Antibody substitutions against a Pcc1-like subunit

The target is the KEOPS complex Pcc1-like subunit from Halobacteria: MTSRKSTSNSPHDAPLTFEYDGADRARRVKQSLRPEVDDIDGDRTRVSVTRTGRTVDIAVEAEDLVALRAGLNTWLTLVSVAESVGCPGA

The starting antibody Fv, numbered sequentially along each chain: VH: QVQLVQSGAEVKKPGASVKVSCKAFGYTDTHDPLHWVRQAPGQGLEWVGWITPYFNNQKYAQKFQGRVTMTRDTSISTAYMELSRLRSDDTAVYYCARILDGSDYDDFAVWGQGTMVTVSS VL: DIQMTQSPSSVSASVGDRVTIACRASQDISNYLNWYQQRPGKAPQLLIYAASNLHSGVPSRFSGSGSGTDFTLTINSLQPEDFATYYCQQDYGPPFTFGGGTKLEIK

Predicted complex (target, then binder):
């Protein structure tokens, strides 16, 4: 990875918000994602998965934009998988 | 073993701001949201919002949008709630609360002791 | 927003009595309903989560039931320490709203 050191104050983060049709579905999605949070080494990205009721909020922070894009792709994929496993059909 | 200890009572005039702190002691999972709930004297409980401790991500009840700001300082395990443009009907005890680590629900098992904020001329 | 309605607003009872407190949600919230006890001057304490599960350390004389829109907290054989205010709260979705409370007083 080669990047120019940025002096910008712009954060390298992306909040992702997912709202489900019920709290049961949101809870199951978060349950499926929780082990992945523990497995991710944070040397280039940090991730938080928070559920409140029927909403799941994922915050991805990264040291640069390349890492951020890779992190976003990873977590969007994980969410898609979690949605297919944790959803009993709304 | 987890305890939440809040800052002391505040007396403010209408139009001022107040910043209440909530410090965590014992084991805490800083990835779980910290909630704020208030209670006017002799009244029921009202949810204000939450903040995730490690990220600048928060959600406020619509009633407080534009007047409340929640922040944190993870180096001292402390969260803050600032309420601006205070009115007399903001007089209340403000609680911080959280789930037990790893809970699958939003059941507030841990509460701070409360901070009385009095708004009067 | 989900409105939570508690009844009665107050009840007088004696030690040893059985008391039932009702909570109704304005929409189906499945089992996403919590019960709290609050003694005067103290923070609320969690009693029951997910409609019917006792929080750790809560005496078995407390029980919760219900699903969907109608929920009940029951206290069997009241003890002196049970005289407090009780709140239901939905955790189905933000904003997390509370019932108006039920004050349980000694007769």

Every structure and binding outcome here comes from computation rather than experiment.

Round 1. With heavy p.His31Ser + heavy p.Pro53Ile + light p.Pro94Leu, predicted binding goes up sharply from the start. In CDR-H1, His31 only grazes the target strand from Val47 to Thr50, whereas the smaller Ser31 hydrogen bonds through its backbone to target Thr50, perhaps because the loop can settle closer. Heavy position 53, in CDR-H2, has no lasting contact before or after, and Leu94, in CDR-L3, rests on target Thr52 as proline does. Heavy Thr52 loses its packing against target Thr50. No single substitution can take the credit, and all three carry forward as the baseline.

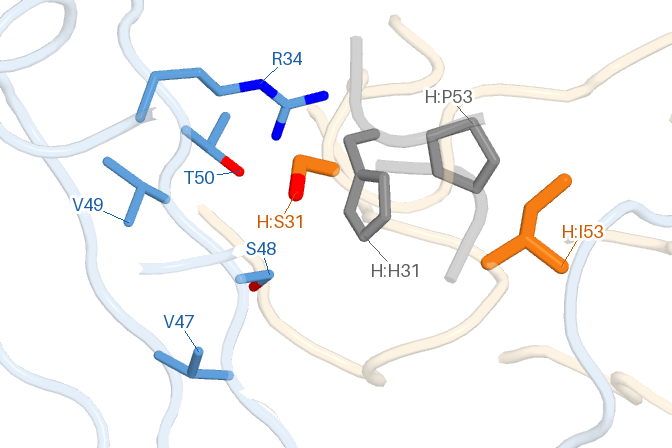
Heavy p.His31Ser + heavy p.Pro53Ile near target Val47, Ser48 and Thr50, with old side chains gray, new ones orange and target residues blue. Here and below, any dashes link polar atoms that lie close in one sampled model; the text follows the consensus of the predictions, so the two can differ.

Round 2. Given heavy p.Ser31Glu + heavy p.Phe55Trp + light p.Tyr32Lys, the model expects greatly diminished binding. Heavy Glu31 keeps the backbone bond, and Trp55, in CDR-H2, covers most of the same surface as phenylalanine. In CDR-L1, Tyr32 hydrogen bonds to Asp24 and Arg27 on the target helix. Lysine forms a salt bridge with the aspartate but brings a positive charge near the arginine. Repulsion may contribute, though it is not tested alone and several heavy-chain contacts also disappear. The baseline stands.

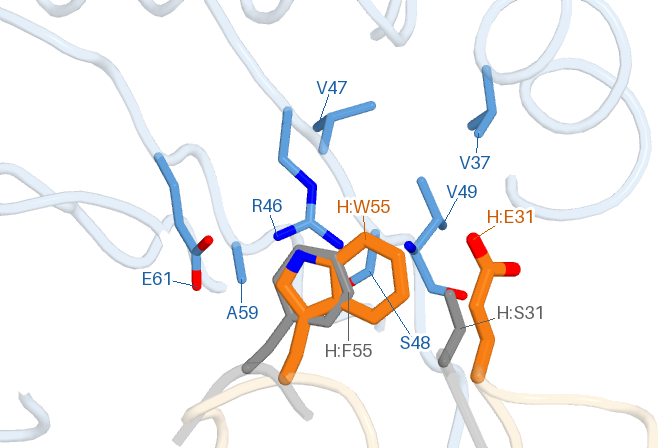
Heavy p.Phe55Trp + heavy p.Ser31Glu near target Arg46, Val47, Ser48 and Glu61.

Round 3. Introducing heavy p.Ser31Thr is predicted to lower binding. Threonine keeps a hydroxyl, yet it loses the backbone bond to target Thr50 and merely brushes that residue and Ser48. Its branch close to the backbone may hinder the loop's approach to the strand. Serine stays.

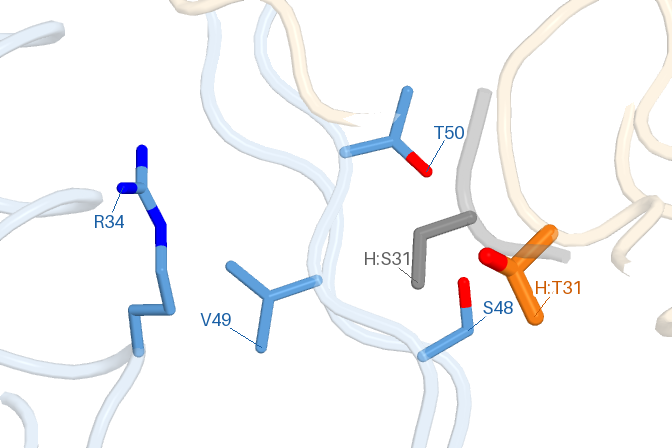
Heavy p.Ser31Thr beside target Ser48, Val49 and Thr50.

Round 4. The computed outcome of heavy p.Thr52Lys is a gain in binding. The short CDR-H2 threonine hardly reaches target Thr50. Lysine lies against it and hydrogen bonds to target Ser48, Thr50 and the Asp57 backbone, so its length and terminal amine appear to suit these oxygen-rich strands. Heavy Ser31 and Asn56 gain hydrogen bonds to target Ser48 and Asp13, respectively, while heavy Trp50 leaves target Thr50 and heavy Lys59 loses its bond to target Thr17. Lys52 joins the baseline.

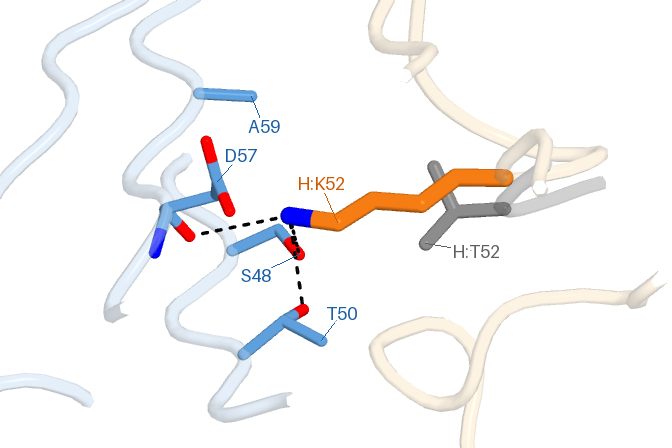
Heavy p.Thr52Lys with target Ser48, Thr50 and Asp57.

Round 5. With heavy p.Phe55Asn, binding drops steeply, per the model. The phenylalanine ring spreads across target Arg46, Val47, Ser48 and Ala59, while asparagine offers just a hydrogen bond to Ser48. Heavy Ser31 also loses its hydrogen bonds, and heavy Lys52 releases the target Asp57 backbone. The ring probably both buries surface and steadies its neighbors, and it is retained.

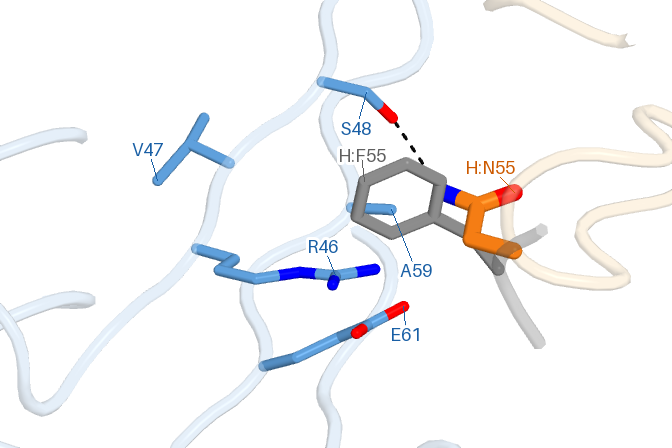
Heavy p.Phe55Asn with target Arg46, Val47, Ser48 and Ala59.

Round 6. After heavy p.Phe55Tyr, predicted affinity is about level with the baseline. Tyrosine preserves the ring's packing, extends it to target Glu61, and hydrogen bonds to target Arg46 and the Val47 backbone. Those bonds may only repay the cost of taking the hydroxyl out of water. The baseline keeps phenylalanine.

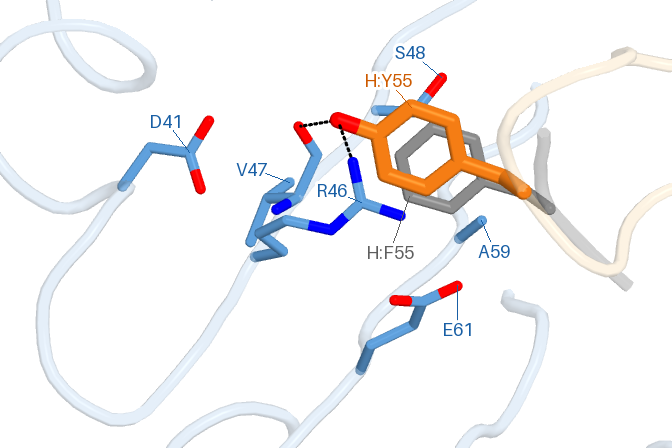
Heavy p.Phe55Tyr with target Arg46, Val47, Ser48 and Glu61.

Round 7. With heavy p.Phe55Trp, predicted binding essentially stays put. The larger ring covers the same target residues and adds Glu61. Together with rounds 5 and 6, this suggests that the site needs an aromatic face but gains little from extra size. Tryptophan is not carried forward.

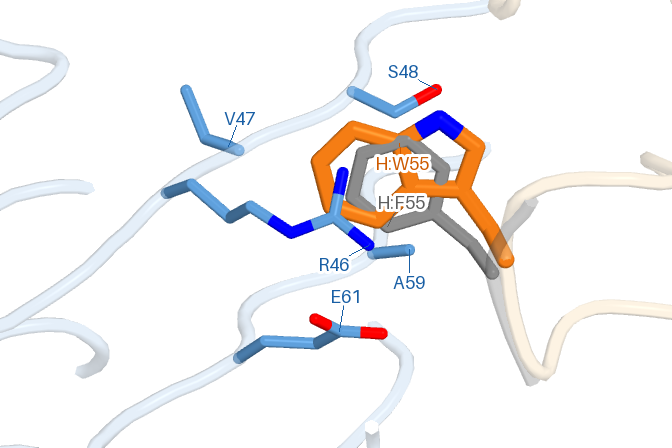
Heavy p.Phe55Trp with target Arg46, Ser48, Ala59 and Glu61.

Round 8. Given heavy p.Ser31Lys + heavy p.Pro33Ser + light p.Tyr92Asp, the model expects much weaker binding. In CDR-H1, Lys31 gives up the bonds to target Ser48 and Thr50 for glancing contact with Val37 and Asp38, and Ser33 lacks proline's packing on target Thr50. In CDR-L3, Asp92 exchanges ring packing for polar contacts, including a salt bridge to target Arg54. Detachment of CDR-H1 from the strand is a plausible cause, though this round cannot separate the substitutions. None is kept.

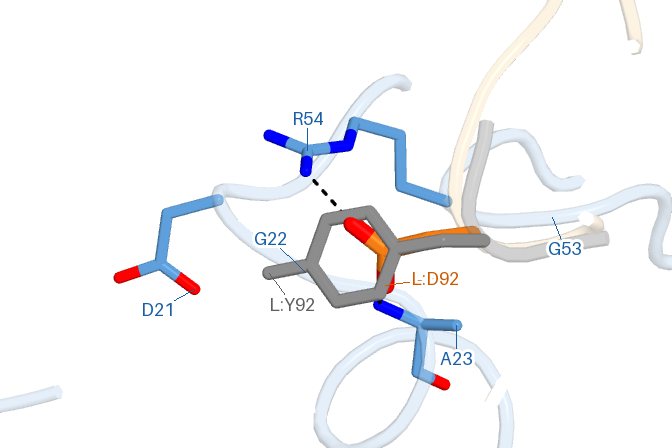
Light p.Tyr92Asp beside target Gly22, Ala23 and Arg54.

Round 9. Introducing heavy p.His35Thr is predicted to lower binding substantially. This CDR-H1 histidine only skims target Thr52, and threonine makes no stable contact, so the contacts do not explain so large a loss. The histidine may support the surrounding loops from within the antibody. It remains in the baseline.

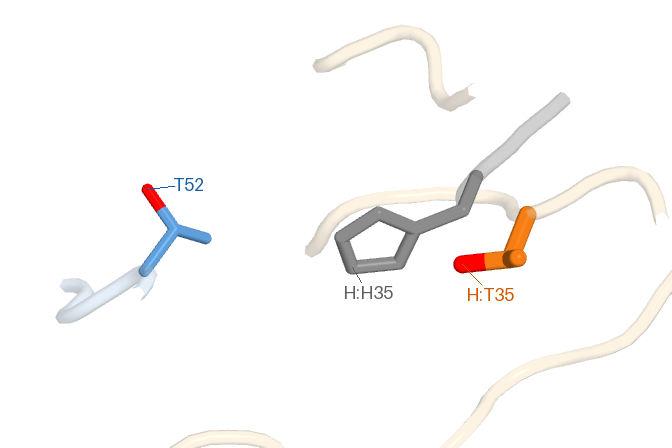
Heavy p.His35Thr near target Thr52.

Round 10. The computed outcome of heavy p.Trp50Asn + heavy p.Lys52Tyr + heavy p.Asn56His, all in CDR-H2, is a large loss of binding. Trp50 lies against target Thr52 and Asp57 and hydrogen bonds to the former, which asparagine scarcely reaches. Heavy Tyr52 bonds to target Thr50 and Asp57 but lacks lysine's bond to Ser48, and heavy His56 loses the bond to target Asp13. The loop seems to loosen at several points, with no one substitution clearly responsible. The baseline is unchanged.

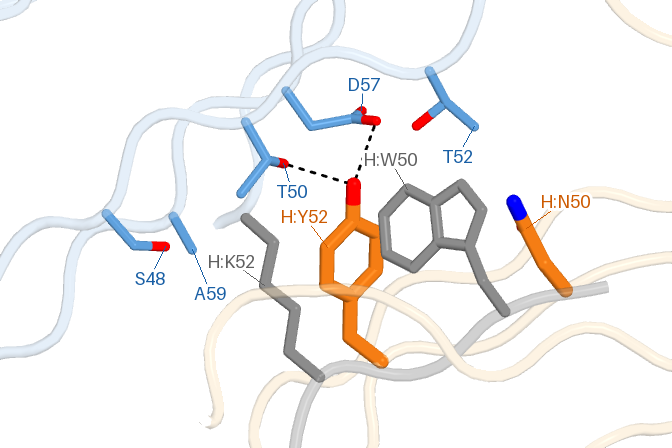
Heavy p.Lys52Tyr + heavy p.Trp50Asn with target Ser48, Thr50, Thr52 and Asp57.

Round 11. With heavy p.Tyr54His + heavy p.Asp104Leu + light p.Tyr92Phe, binding holds roughly steady, per the model. His54 in CDR-H2 and Leu104 in CDR-H3 keep their backbone bonds to target Arg46 and Arg51, respectively, although leucine lacks aspartate's packing on target Arg27. Light Phe92 reproduces tyrosine's contacts. Bonds made by the backbone can survive a change of side chain, which may explain the tolerance. These substitutions are not adopted.

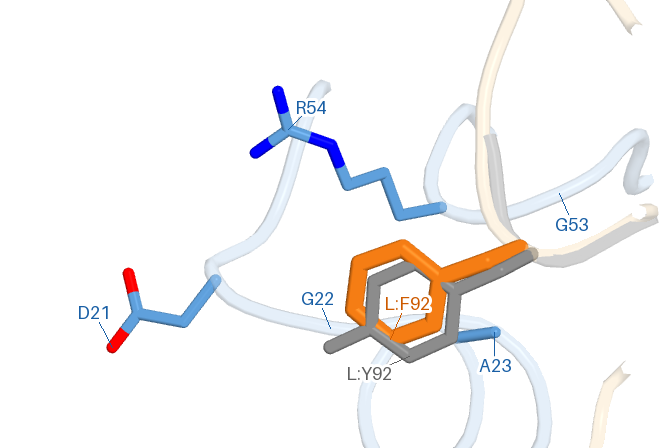
Light p.Tyr92Phe beside target Gly22, Ala23 and Arg54.

Round 12. After light p.Tyr92Asp alone, predicted affinity is on a par with the baseline. Tyrosine's packing on target Gly22, Ala23 and Arg54 gives way to a salt bridge with Arg54 and hydrogen bonds to it and the Ala23 backbone. The backbone pairing with target Arg54 survives. This apparently even trade points to the CDR-H1 substitutions as the likelier problem in round 8. Tyrosine stays.

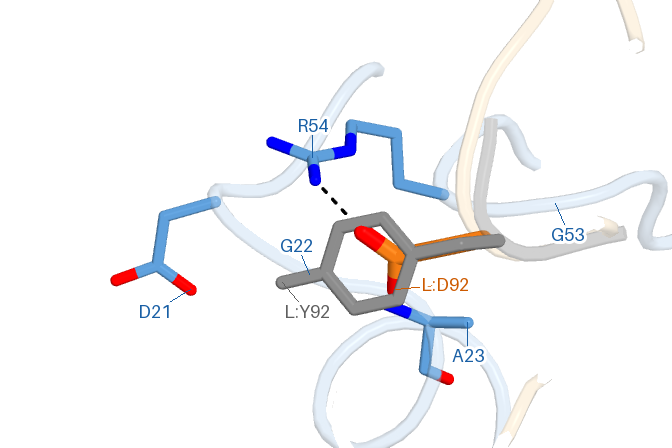
Light p.Tyr92Asp with target Asp21, Gly22, Ala23 and Arg54.

Round 13. Given heavy p.Asp104Ser + light p.Leu94Phe + light p.Phe96Tyr, the model expects severely diminished binding. In the baseline, heavy Asp104 contacts target Arg27 and Arg51, while Leu94 and Phe96 of CDR-L3 both rest on target Thr52. Larger side chains might crowd that spot, but the variant cannot be placed reliably on the target, so its contacts and the cause are unknown. The baseline holds.

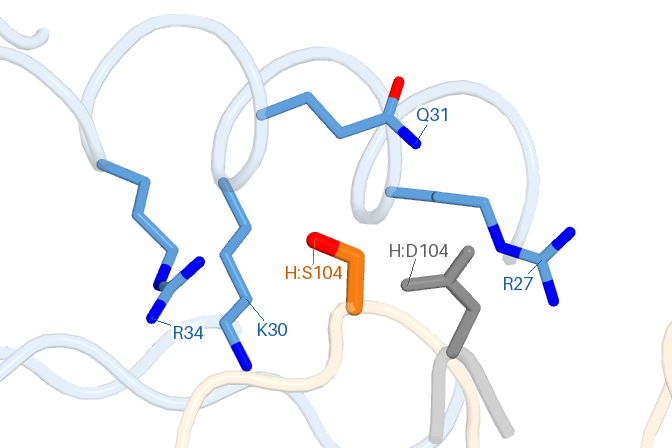
Heavy p.Asp104Ser with target Arg27, Lys30, Gln31 and Arg34.

Round 14. Introducing heavy p.Ser31His + heavy p.Lys52Arg + light p.Tyr92Asp is predicted to lower binding. Heavy His31 and Arg52 each keep a hydrogen bond to target Ser48 but lose the one to Thr50, and heavy Pro33 also slips off that threonine. Light Asp92 makes the same contacts as in round 12, where it is neutral, so the looser hold on target Thr50 is the likelier cause. None carries forward.

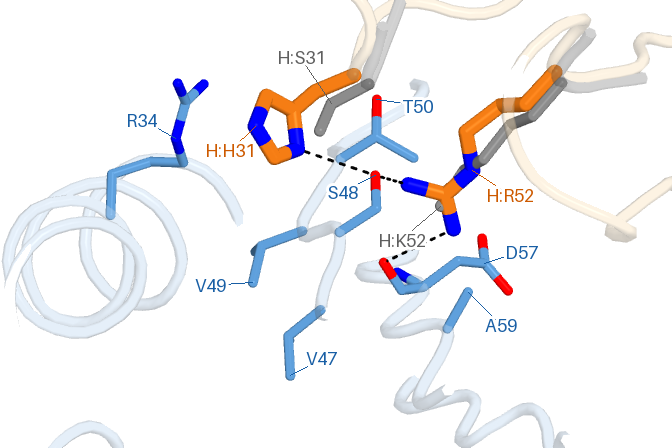
Heavy p.Lys52Arg + heavy p.Ser31His with target Ser48, Thr50 and Asp57.

Round 15. The computed outcome of light p.Phe96Pro is a loss of binding. Phenylalanine covers target Thr52 and Gly53, whereas proline reaches only Thr52. Heavy Trp50 stops packing on that threonine, and heavy Asp106 loses its bond to the target Gly53 backbone. New contacts elsewhere apparently fail to compensate, suggesting that the ring helps seat both chains around this turn. Phenylalanine is kept.

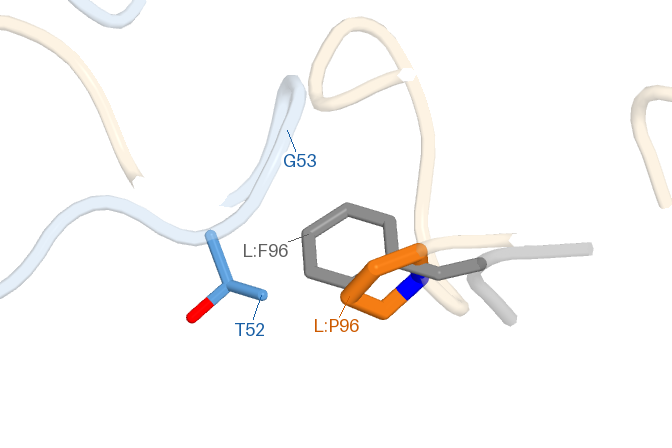
Light p.Phe96Pro beside target Thr52 and Gly53.

The best design is the round 4 baseline, which carries heavy p.His31Ser + heavy p.Thr52Lys + heavy p.Pro53Ile + light p.Pro94Leu and is predicted, with a confidently modelled interface, to bind far better than the start: VH: QVQLVQSGAEVKKPGASVKVSCKAFGYTDTSDPLHWVRQAPGQGLEWVGWIKIYFNNQKYAQKFQGRVTMTRDTSISTAYMELSRLRSDDTAVYYCARILDGSDYDDFAVWGQGTMVTVSS VL: DIQMTQSPSSVSASVGDRVTIACRASQDISNYLNWYQQRPGKAPQLLIYAASNLHSGVPSRFSGSGSGTDFTLTINSLQPEDFATYYCQQDYGLPFTFGGGTKLEIK

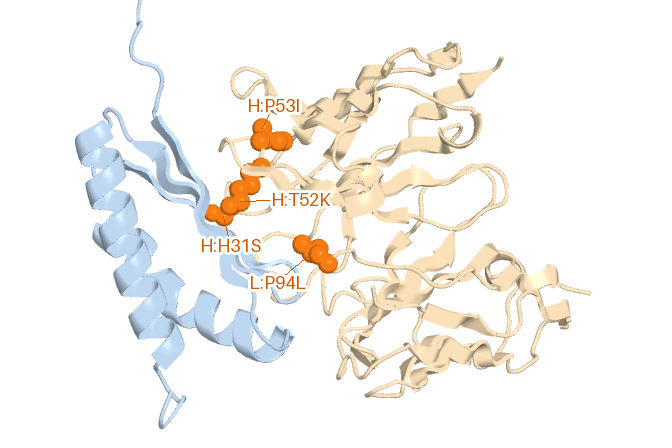
The whole final complex, with the target pale blue, the binder pale orange and side chains that differ from the start as orange spheres.

The predictions favor a binder that holds the target strand from Arg46 to Thr52 with both hydrogen bonds and rings. On the heavy chain, they favor a small serine at 31 and a long lysine at 52, each bonding to target Ser48 and Thr50, and an aromatic residue at 55, where phenylalanine, tyrosine and tryptophan fare alike. They also favor keeping heavy His35 and light Phe96 near target Thr52. Heavy Pro33, heavy Trp50 and light Tyr32 look worth preserving, though the evidence comes only from combined substitutions, and the salt bridge from heavy Asp106 to target Arg51 is untested.

There appears to be more freedom at heavy 54, heavy 104 and light 92, which bond through their backbones. The predictions disfavor removing the rings at heavy 55 or light 96, putting threonine at heavy 31 or 35, and making changes that cost the hydrogen bonds to target Thr50.